Reshaping a nanobody interface with 3-hydroxybutyryl-CoA dehydratase

The surface that this nanobody covered on 3-hydroxybutyryl-CoA dehydratase from Bacteroidota centred on a beta strand with backbone groups available for pairing. Nonpolar side chains lay along it, bordered by another strand, a helical patch and loops bearing polar and charged residues. All structures and binding effects described here were computed, and only experiments could confirm them.

Target sequence: MEFINLKTPLNTNDFEVGQKFLFGPISLSEQEIIEFAKINDPLPFHIDTNVAQKSVFKSLVASGSQLFTVFYKNQVIPIIGHTIIAGLEINNWKFLLPVFPNQPYIPSLTITYIKFNTIKKHAAVKWFYEFKSAKYELVQSLEITSLHKIS

Starting nanobody: QVQLVESGGGLAQAGGSLRLSCAASGRGFSDYNVAWFRQPPGKEREFVAAGWLTGNYPYYADSVKGRFTISRDNAKNTVYLQMNSLKPEDTAVYYCAAFRLVVSERGGGVDYWGQGTQVTVSS

Backbone model:
Amino acid sequence: MEFINLKTPLNTNDFEVGQKFLFGPISLSEQEIIEFAKINDPLPFHIDTNVAQKSVFKSLVASGSQLFTVFYKNQVIPIIGHTIIAGLEINNWKFLLPVFPNQPYIPSLTITYIKFNTIKKHAAVKWFYEFKSAKYELVQSLEITSLHKIS
Amino acid sequence: QVQLVESGGGLAQAGGSLRLSCAASGRGFSDYNVAWFRQPPGKEREFVAAGWLTGNYPYYADSVKGRFTISRDNAKNTVYLQMNSLKPEDTAVYYCAAFRLVVSERGGGVDYWGQGTQVTVSS
Repeated sequence: MEFINLKTPLNTNDFEVGQKFLFGPISLSEQEIIEFAKINDPLPFHIDTNVAQKSVFKSLVASGSQLFTVFYKNQVIPIIGHTIIAGLEINNWKFLLPVFPNQPYIPSLTITYIKFNTIKKHAAVKWFYEFKSAKYELVQSLEITSLHKIS
Repeated sequence: QVQLVESGGGLAQAGGSLRLSCAASGRGFSDYNVAWFRQPPGKEREFVAAGWLTGNYPYYADSVKGRFTISRDNAKNTVYLQMNSLKPEDTAVYYCAAFRLVVSERGGGVDYWGQGTQVTVSS
């Protein structure tokens, strides 16, 4: 297999408030939902499909944190992980609609705040995460502030 | 290396339609997602639409939702932008862009840009 082009890295000096990053859709299988919940969030409506069908959700539903966790691992870390020094805070995690198996969820990421420290060569960056359904309805949002190295 | 060439621009009346094409050549285009951007006269380039390799769940700028449709023909290495219900505000140079994982609404993450095609919409 031949390399045709290298991925263009995103660098901290190029970050601007108001930049919005668009990513491809994410889907979770029933098995992925059940396995994640057995380890991390063992509520019956995340694990047992019969119990979940009798719940207010009327279907198996993913743990609240799973969609973000999968997105962060598979799509965010590959593009900015090389700049990250530390997580600083998570704020305003909103769970507005359920996450169902085998449905697409469309993530986006917006920079809402940057504080550069040119002496220490760091920047504190606030990232606004949004996940939308196939109908473009907001399903989840959260804010993460992380510290990024410059260069 | 991927090369992108836009075509199908031109003059349209308000309420009319145009179909833009983005023909790709070179190796590896099958691994790229595609976006459309536009640069209105005297303004910065702005995001229009993004399409994914799967062809499902494209993303549209609010200003074009319901009027524009992005589509892709992998057999022809070609991406399309169907533009319906055109408005004078749609007047711009339209650019095709190829990206791997992510695209910023300001063009970050784009690996290859096309040369652009002019669209002019008169009232």

Residues are numbered sequentially along each chain, not by an antibody scheme. In the starting model, the binder's CDR3 loop ran alongside the central strand, with Val103 and Glu105 pairing backbone to backbone with target Leu22 and Lys20. Binder Val102 rested against target Phe21, Phe23 and Ile79, and binder Arg106 formed a salt bridge with target Glu16. From CDR2, Trp52 and Tyr57 covered the region around target Pro25. Each variant was made from, and compared with, the best design so far, called the template.

The V103A variant was predicted to be a greatly impaired binder. Binder Val103 had both paired with the backbone of target Leu22 and packed against that residue, but with alanine no reliable bound arrangement emerged. Alanine can make the same backbone bond, so the likely losses were nonpolar surface and valine's preference for an extended strand. The starting design remained the template.

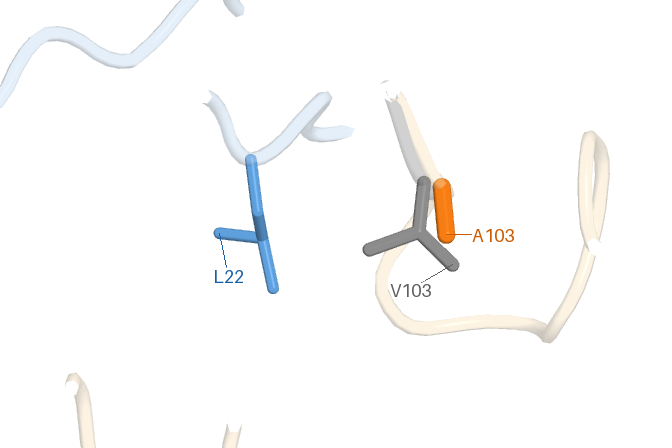
V103A beside target Leu22, with the old side chain in gray, the new one in orange and the target in blue. Dashes in these pictures mark polar contacts in a single prediction; a bond that most other predictions lack is treated as absent in the text.

Carrying G108L, the nanobody was predicted to be a stronger binder than the template. Gly108 in CDR3 had made no consistent contact, whereas leucine reached target Asp14 and Phe21. Covering more of the aromatic ring with a nonpolar side chain probably supplied the gain. This variant became the template.

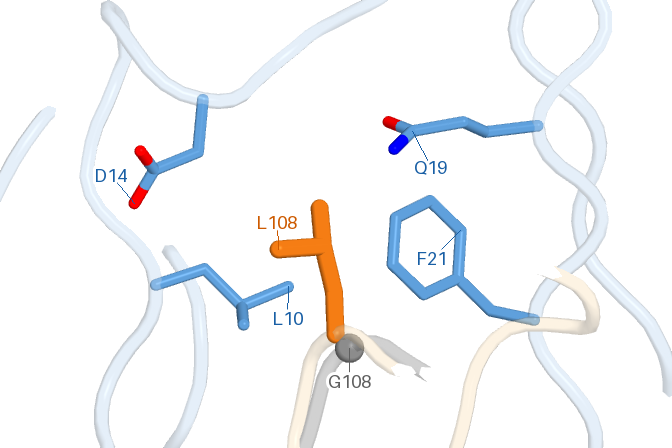
G108L with target Leu10, Asp14, Gln19 and Phe21.

The modelled interface after S104D was less stable. Like serine, aspartate lay against target Phe21, and it added packing and a hydrogen bond with target Gln19. However, binder Tyr57 came away from target Pro25 and Ile106, and binder Tyr59 lost a hydrogen bond to target Lys20. Those losses, or the cost of placing a charge beside an aromatic ring, may have outweighed the new bond. Serine stayed.

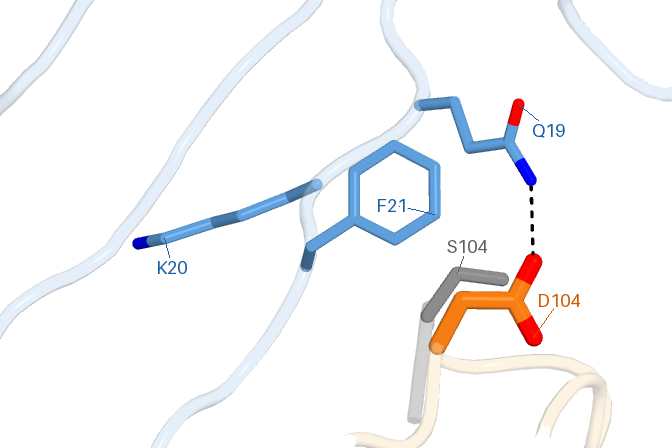
S104D with target Gln19, Lys20 and Phe21.

The sequence containing W52Y was computed to bind about as tightly as the template. In CDR2, tryptophan had spanned target Leu22 through Pro25. Tyrosine packed only on Phe23 and Gly24 but hydrogen bonded to the backbone of Leu22 and Phe23. Nearby, binder Tyr59 traded its bond to target Lys20 for contacts with Phe23, Ile106 and Pro107, while binder Tyr57 left target Pro25. Gains and losses apparently balanced, and the change was not kept.

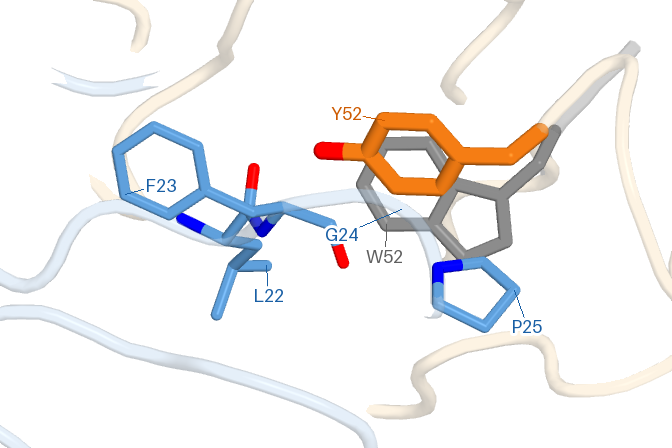
W52Y with target Leu22, Phe23, Gly24 and Pro25.

For D111W, the computed verdict was a severely impaired binder. Asp111 in CDR3 had hydrogen bonded to target Thr8, and the tryptophan variant could not be placed on the target with confidence. A bulky ring may have been hard to accommodate beside this target loop, though there were no dependable contacts to show it. The change was discarded.

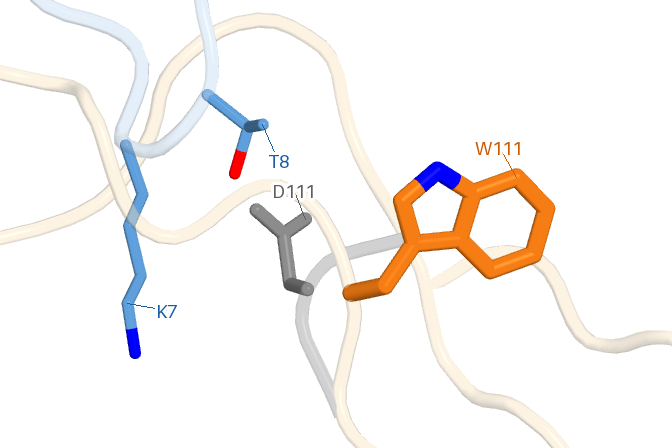
D111W laid onto the earlier design's pose, with target Lys7 and Thr8.

With L108M, predicted binding was essentially no different from the template's. Methionine kept leucine's contacts with target Asp14 and Phe21 and also touched Leu10 and Phe15, while binder Asp111 lost its bond to target Thr8. Either nonpolar side chain seemed able to cover this patch, and leucine was retained.

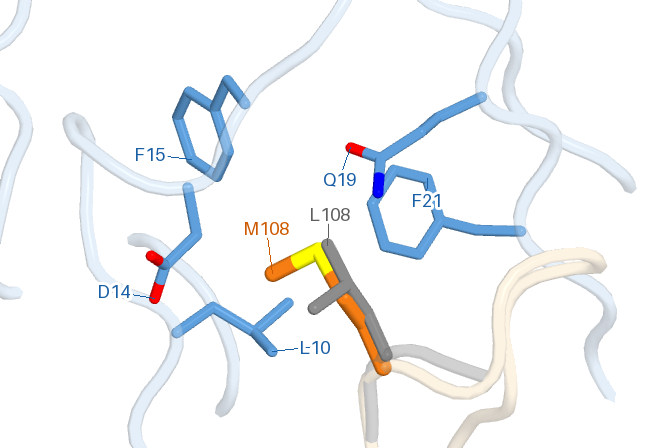
L108M with target Leu10, Asp14, Phe15, Gln19 and Phe21.

After V110E, the interface was expected to be far less stable. Val110 in CDR3 had only grazed target Thr8, yet glutamate left the nanobody without a convincing placement. So slight a contact did not explain the result. One possibility was that valine supported the shape of the binder's own loop. The template kept it.

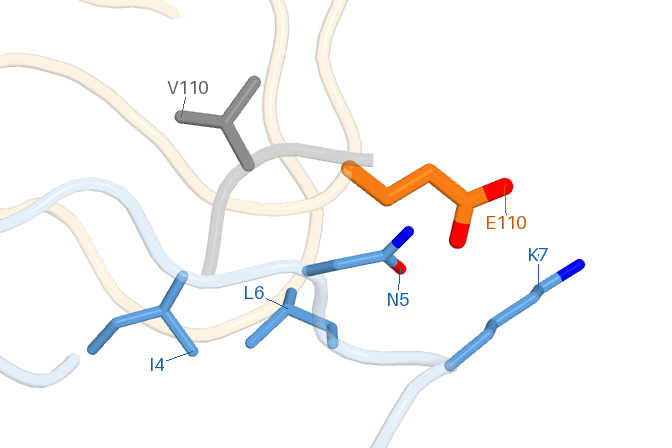
V110E with target Ile4, Asn5, Leu6 and Lys7.

The sequence containing V103E was predicted to bind far more loosely. Where binder Val103 had paired with and packed against target Leu22, glutamate gave no trustworthy complex. Together with the alanine result, this suggested that the position needed a nonpolar, strand-favoring side chain, and valine stayed.

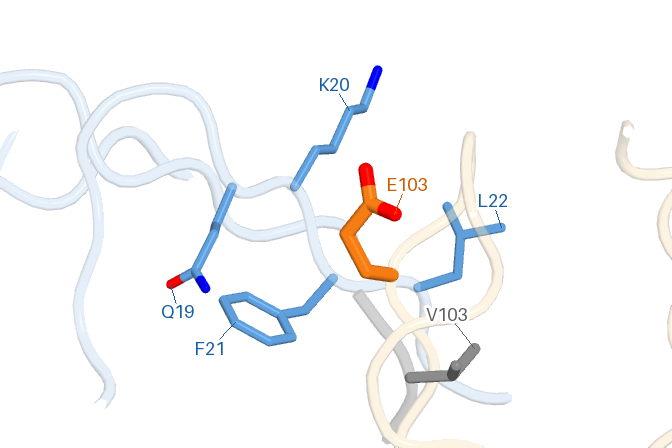
V103E with target Gln19, Lys20, Phe21 and Leu22.

The W52F variant was modelled as an improved binder. Phenylalanine packed on target Leu22, Phe23 and Gly24, giving up tryptophan's contact with Pro25. Binder Tyr59 again left target Lys20, packing on Ile106 and bonding to the backbone of Phe23 and Pro107. Because that rearrangement had also accompanied W52Y, it could hardly explain the gain alone. A smaller ring without a hydroxyl may have suited this nonpolar stretch better, and it left binder Tyr57 on target Pro25. W52F joined G108L in the template.

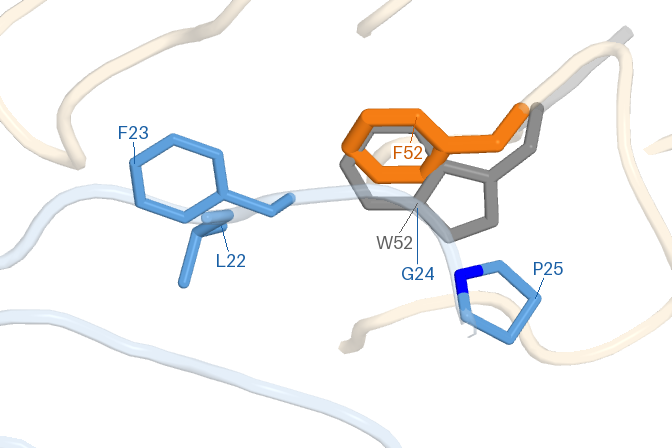
W52F with target Leu22, Phe23, Gly24 and Pro25.

Carrying E105T, the nanobody was expected to bind more strongly. Threonine preserved this CDR3 position's backbone pairing and packing with target Lys20 and added a hydrogen bond to that residue's backbone. Binder Ser104 also gained a bond to target Gln19, and binder Leu101 reached target Leu6. Threonine branches close to the main chain and favors strands, so it plausibly steadied the paired segment. The change was carried forward.

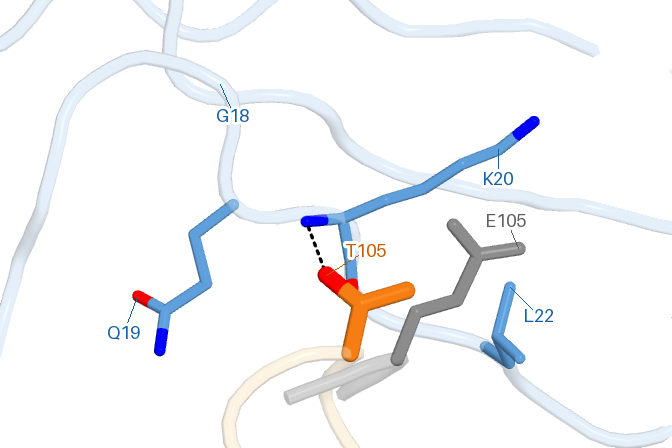
E105T with target Gly18, Gln19, Lys20 and Leu22.

When V103A was tried on this new template, the predicted interface was less stable. Alanine kept the backbone bond with target Leu22 but lost valine's packing there, and new packing of binder Tyr112 on target Lys7 did not compensate. The penalty was milder than before, perhaps because the accumulated changes held the complex together. The side chain evidently mattered even with the pairing intact, and valine was kept.

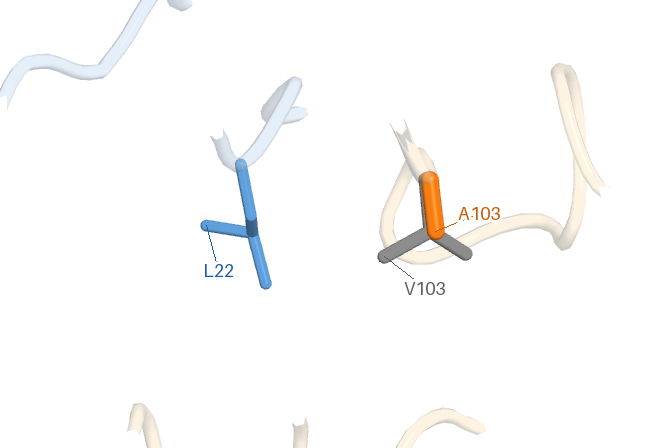
V103A beside target Leu22.

The sequence containing Y112F bound with about the same computed tightness. Removing the hydroxyl from this residue at the end of CDR3 removed its hydrogen bond to target Lys7 and left no lasting contact. Bonds at an interface's rim often add little because water can replace them, which may have applied here. The template was unchanged.

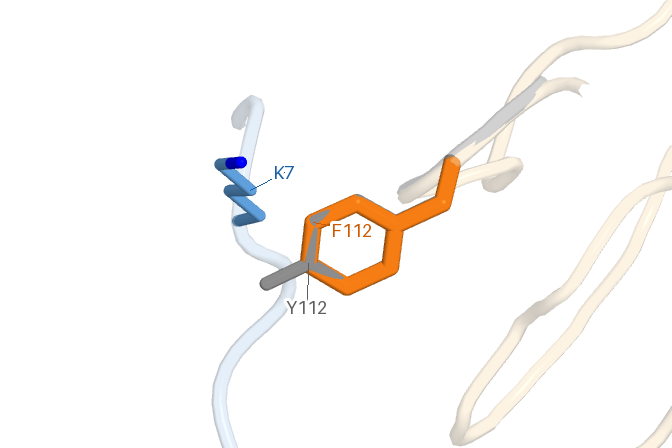
Y112F beside target Lys7.

For D111R, the prediction was an equivalent binder. Aspartate in this template had packed on target Lys7 and bonded to its backbone, whereas arginine found no regular partner. Binder Leu101 shifted from target Ile4 and Leu6 toward Gln75 and Pro78. Tolerance of a charge reversal suggested that the earlier tryptophan penalty reflected its bulky ring more than the missing aspartate, although the templates differed. Aspartate stayed.

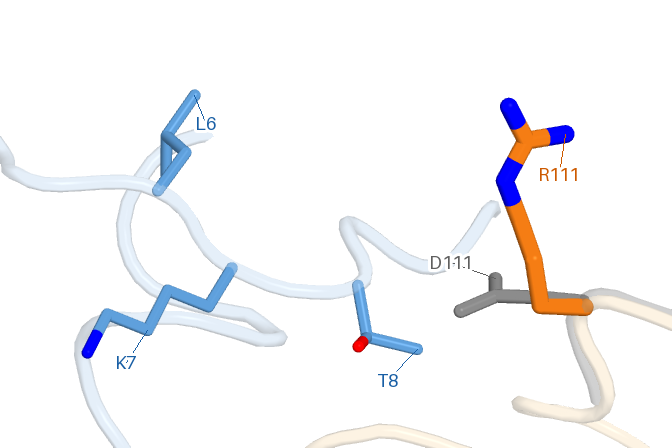
D111R with target Leu6, Lys7 and Thr8.

Carrying L101R, the nanobody was predicted to bind much as the template did. Leucine in CDR3 had touched target Ile4, Leu6 and Ile79. Arginine lay against Leu6, Pro78 and Ile79 and hydrogen bonded to the target backbone at Ile4 and Asn74. Its hydrocarbon stem probably stood in for leucine while its charged tip found polar partners. The change was not adopted.

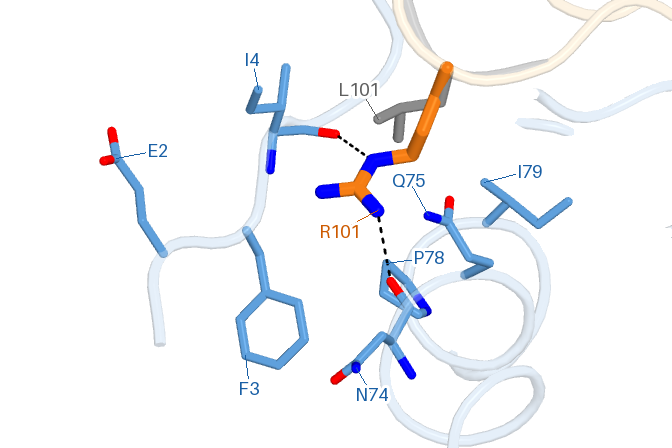
L101R with target residues including Ile4, Asn74, Pro78 and Ile79.

The modelled interface after T54I was about as stable as before. Thr54 in CDR2 had rested on target Pro25, and isoleucine only brushed it. Extra nonpolar surface usually helps only when it is buried against something, which did not appear to happen here. Threonine remained.

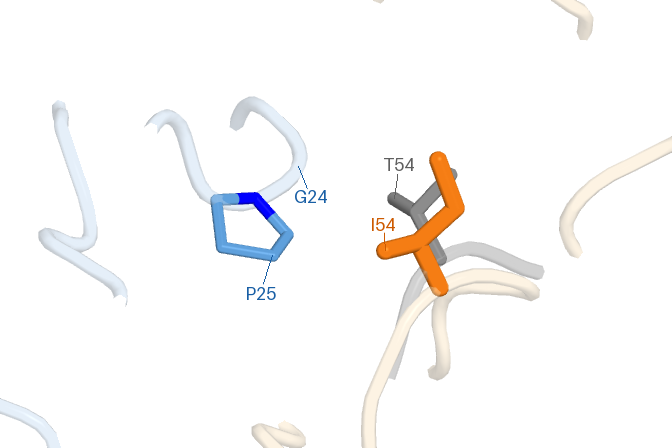
T54I with target Gly24 and Pro25.

The sequence containing Y59W was expected to bind with roughly unchanged tightness. At this CDR2 position, tryptophan kept tyrosine's packing on target Leu22 and Ile106 and its bond to the Phe23 backbone. It also reached target Lys20 and Ser108, but the bond to Pro107 disappeared, and binder Phe52 lost contact with target Leu22. The exchange seemed even, and tyrosine was retained.

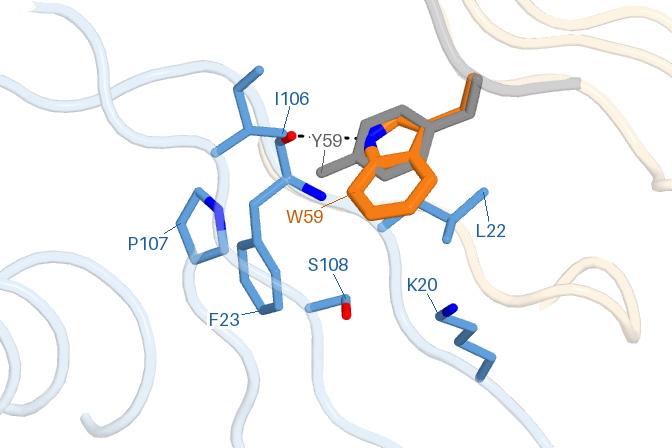
Y59W with target Lys20, Leu22, Phe23, Ile106, Pro107 and Ser108.

The L101I variant was computed to be an equivalent binder. Isoleucine stayed against target Ile4 and Ile79 and exchanged Leu6 for Phe23. As with arginine, this nonpolar patch seemed to accept a different shape without rewarding it. Leucine stayed in the template.

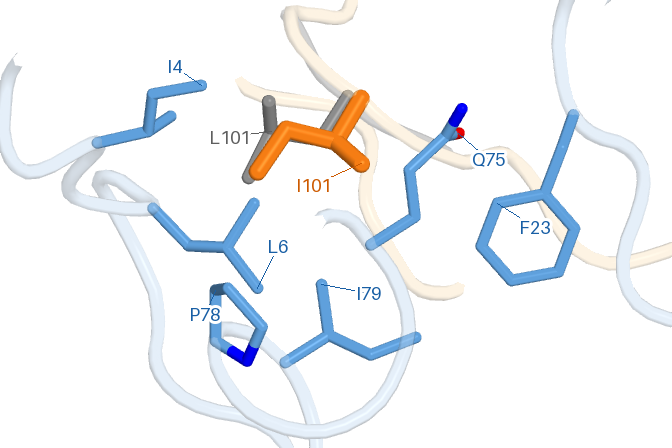
L101I with target residues including Ile4, Leu6, Phe23 and Ile79.

Carrying S104L, the nanobody was predicted to be a far weaker binder. Leucine still packed on target Gln19 and Phe21 but could not make serine's hydrogen bond to Gln19. Binder Thr105 lost its added bond to the target Lys20 backbone, and binder Leu101 and Leu108 lost contact with target Leu6 and Gln19, respectively. Since aspartate had also fared worse despite bonding to Gln19, serine's small size probably mattered to the seating of the loop. The change was dropped.

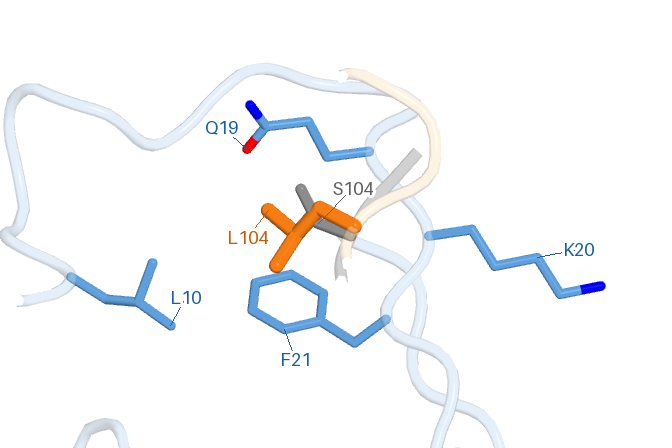
S104L with target Leu10, Gln19, Lys20 and Phe21.

The best design overall combined G108L, W52F and E105T. It was predicted to bind far better than the starting nanobody, and its interface was modelled with confidence.

Final sequence: QVQLVESGGGLAQAGGSLRLSCAASGRGFSDYNVAWFRQPPGKEREFVAAGFLTGNYPYYADSVKGRFTISRDNAKNTVYLQMNSLKPEDTAVYYCAAFRLVVSTRGLGVDYWGQGTQVTVSS

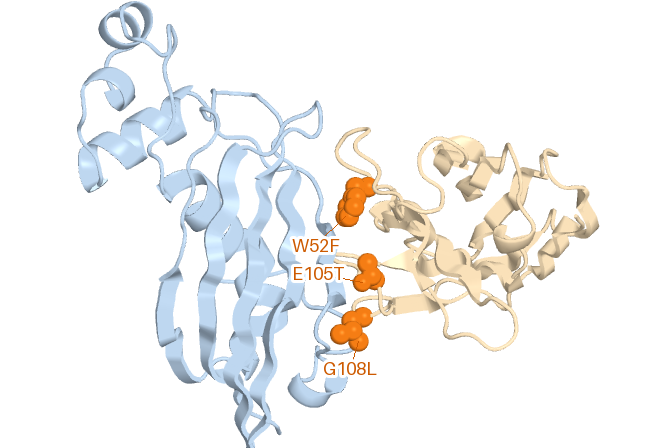
The whole final complex, with the target in pale blue, the binder in pale orange and the side chains that differ from the start as orange spheres.

Taken together, the predictions favored a binder whose CDR3 paired with the target backbone at Lys20 and Leu22, using a branched nonpolar valine at binder position 103, a small serine at 104 and a threonine at 105. Around that segment, they favored leucine or methionine at binder position 108 to cover target Phe21, and phenylalanine over tyrosine or tryptophan at 52 to cover target Leu22 through Gly24. Either tyrosine or tryptophan served at binder position 59, against target Leu22 and Ile106. Binder Phe47, Tyr57 and Val102 supplied further packing and Arg106 the salt bridge to target Glu16, although none of these was varied.

Binder positions 54, 101 and 112 tolerated the substitutions tried without predicted gain, so new contacts alone were a poor guide to improvement. The changes to avoid, according to the predictions, all lay in CDR3: alanine or glutamate at 103, the larger aspartate or leucine at 104, glutamate at 110 and tryptophan at 111.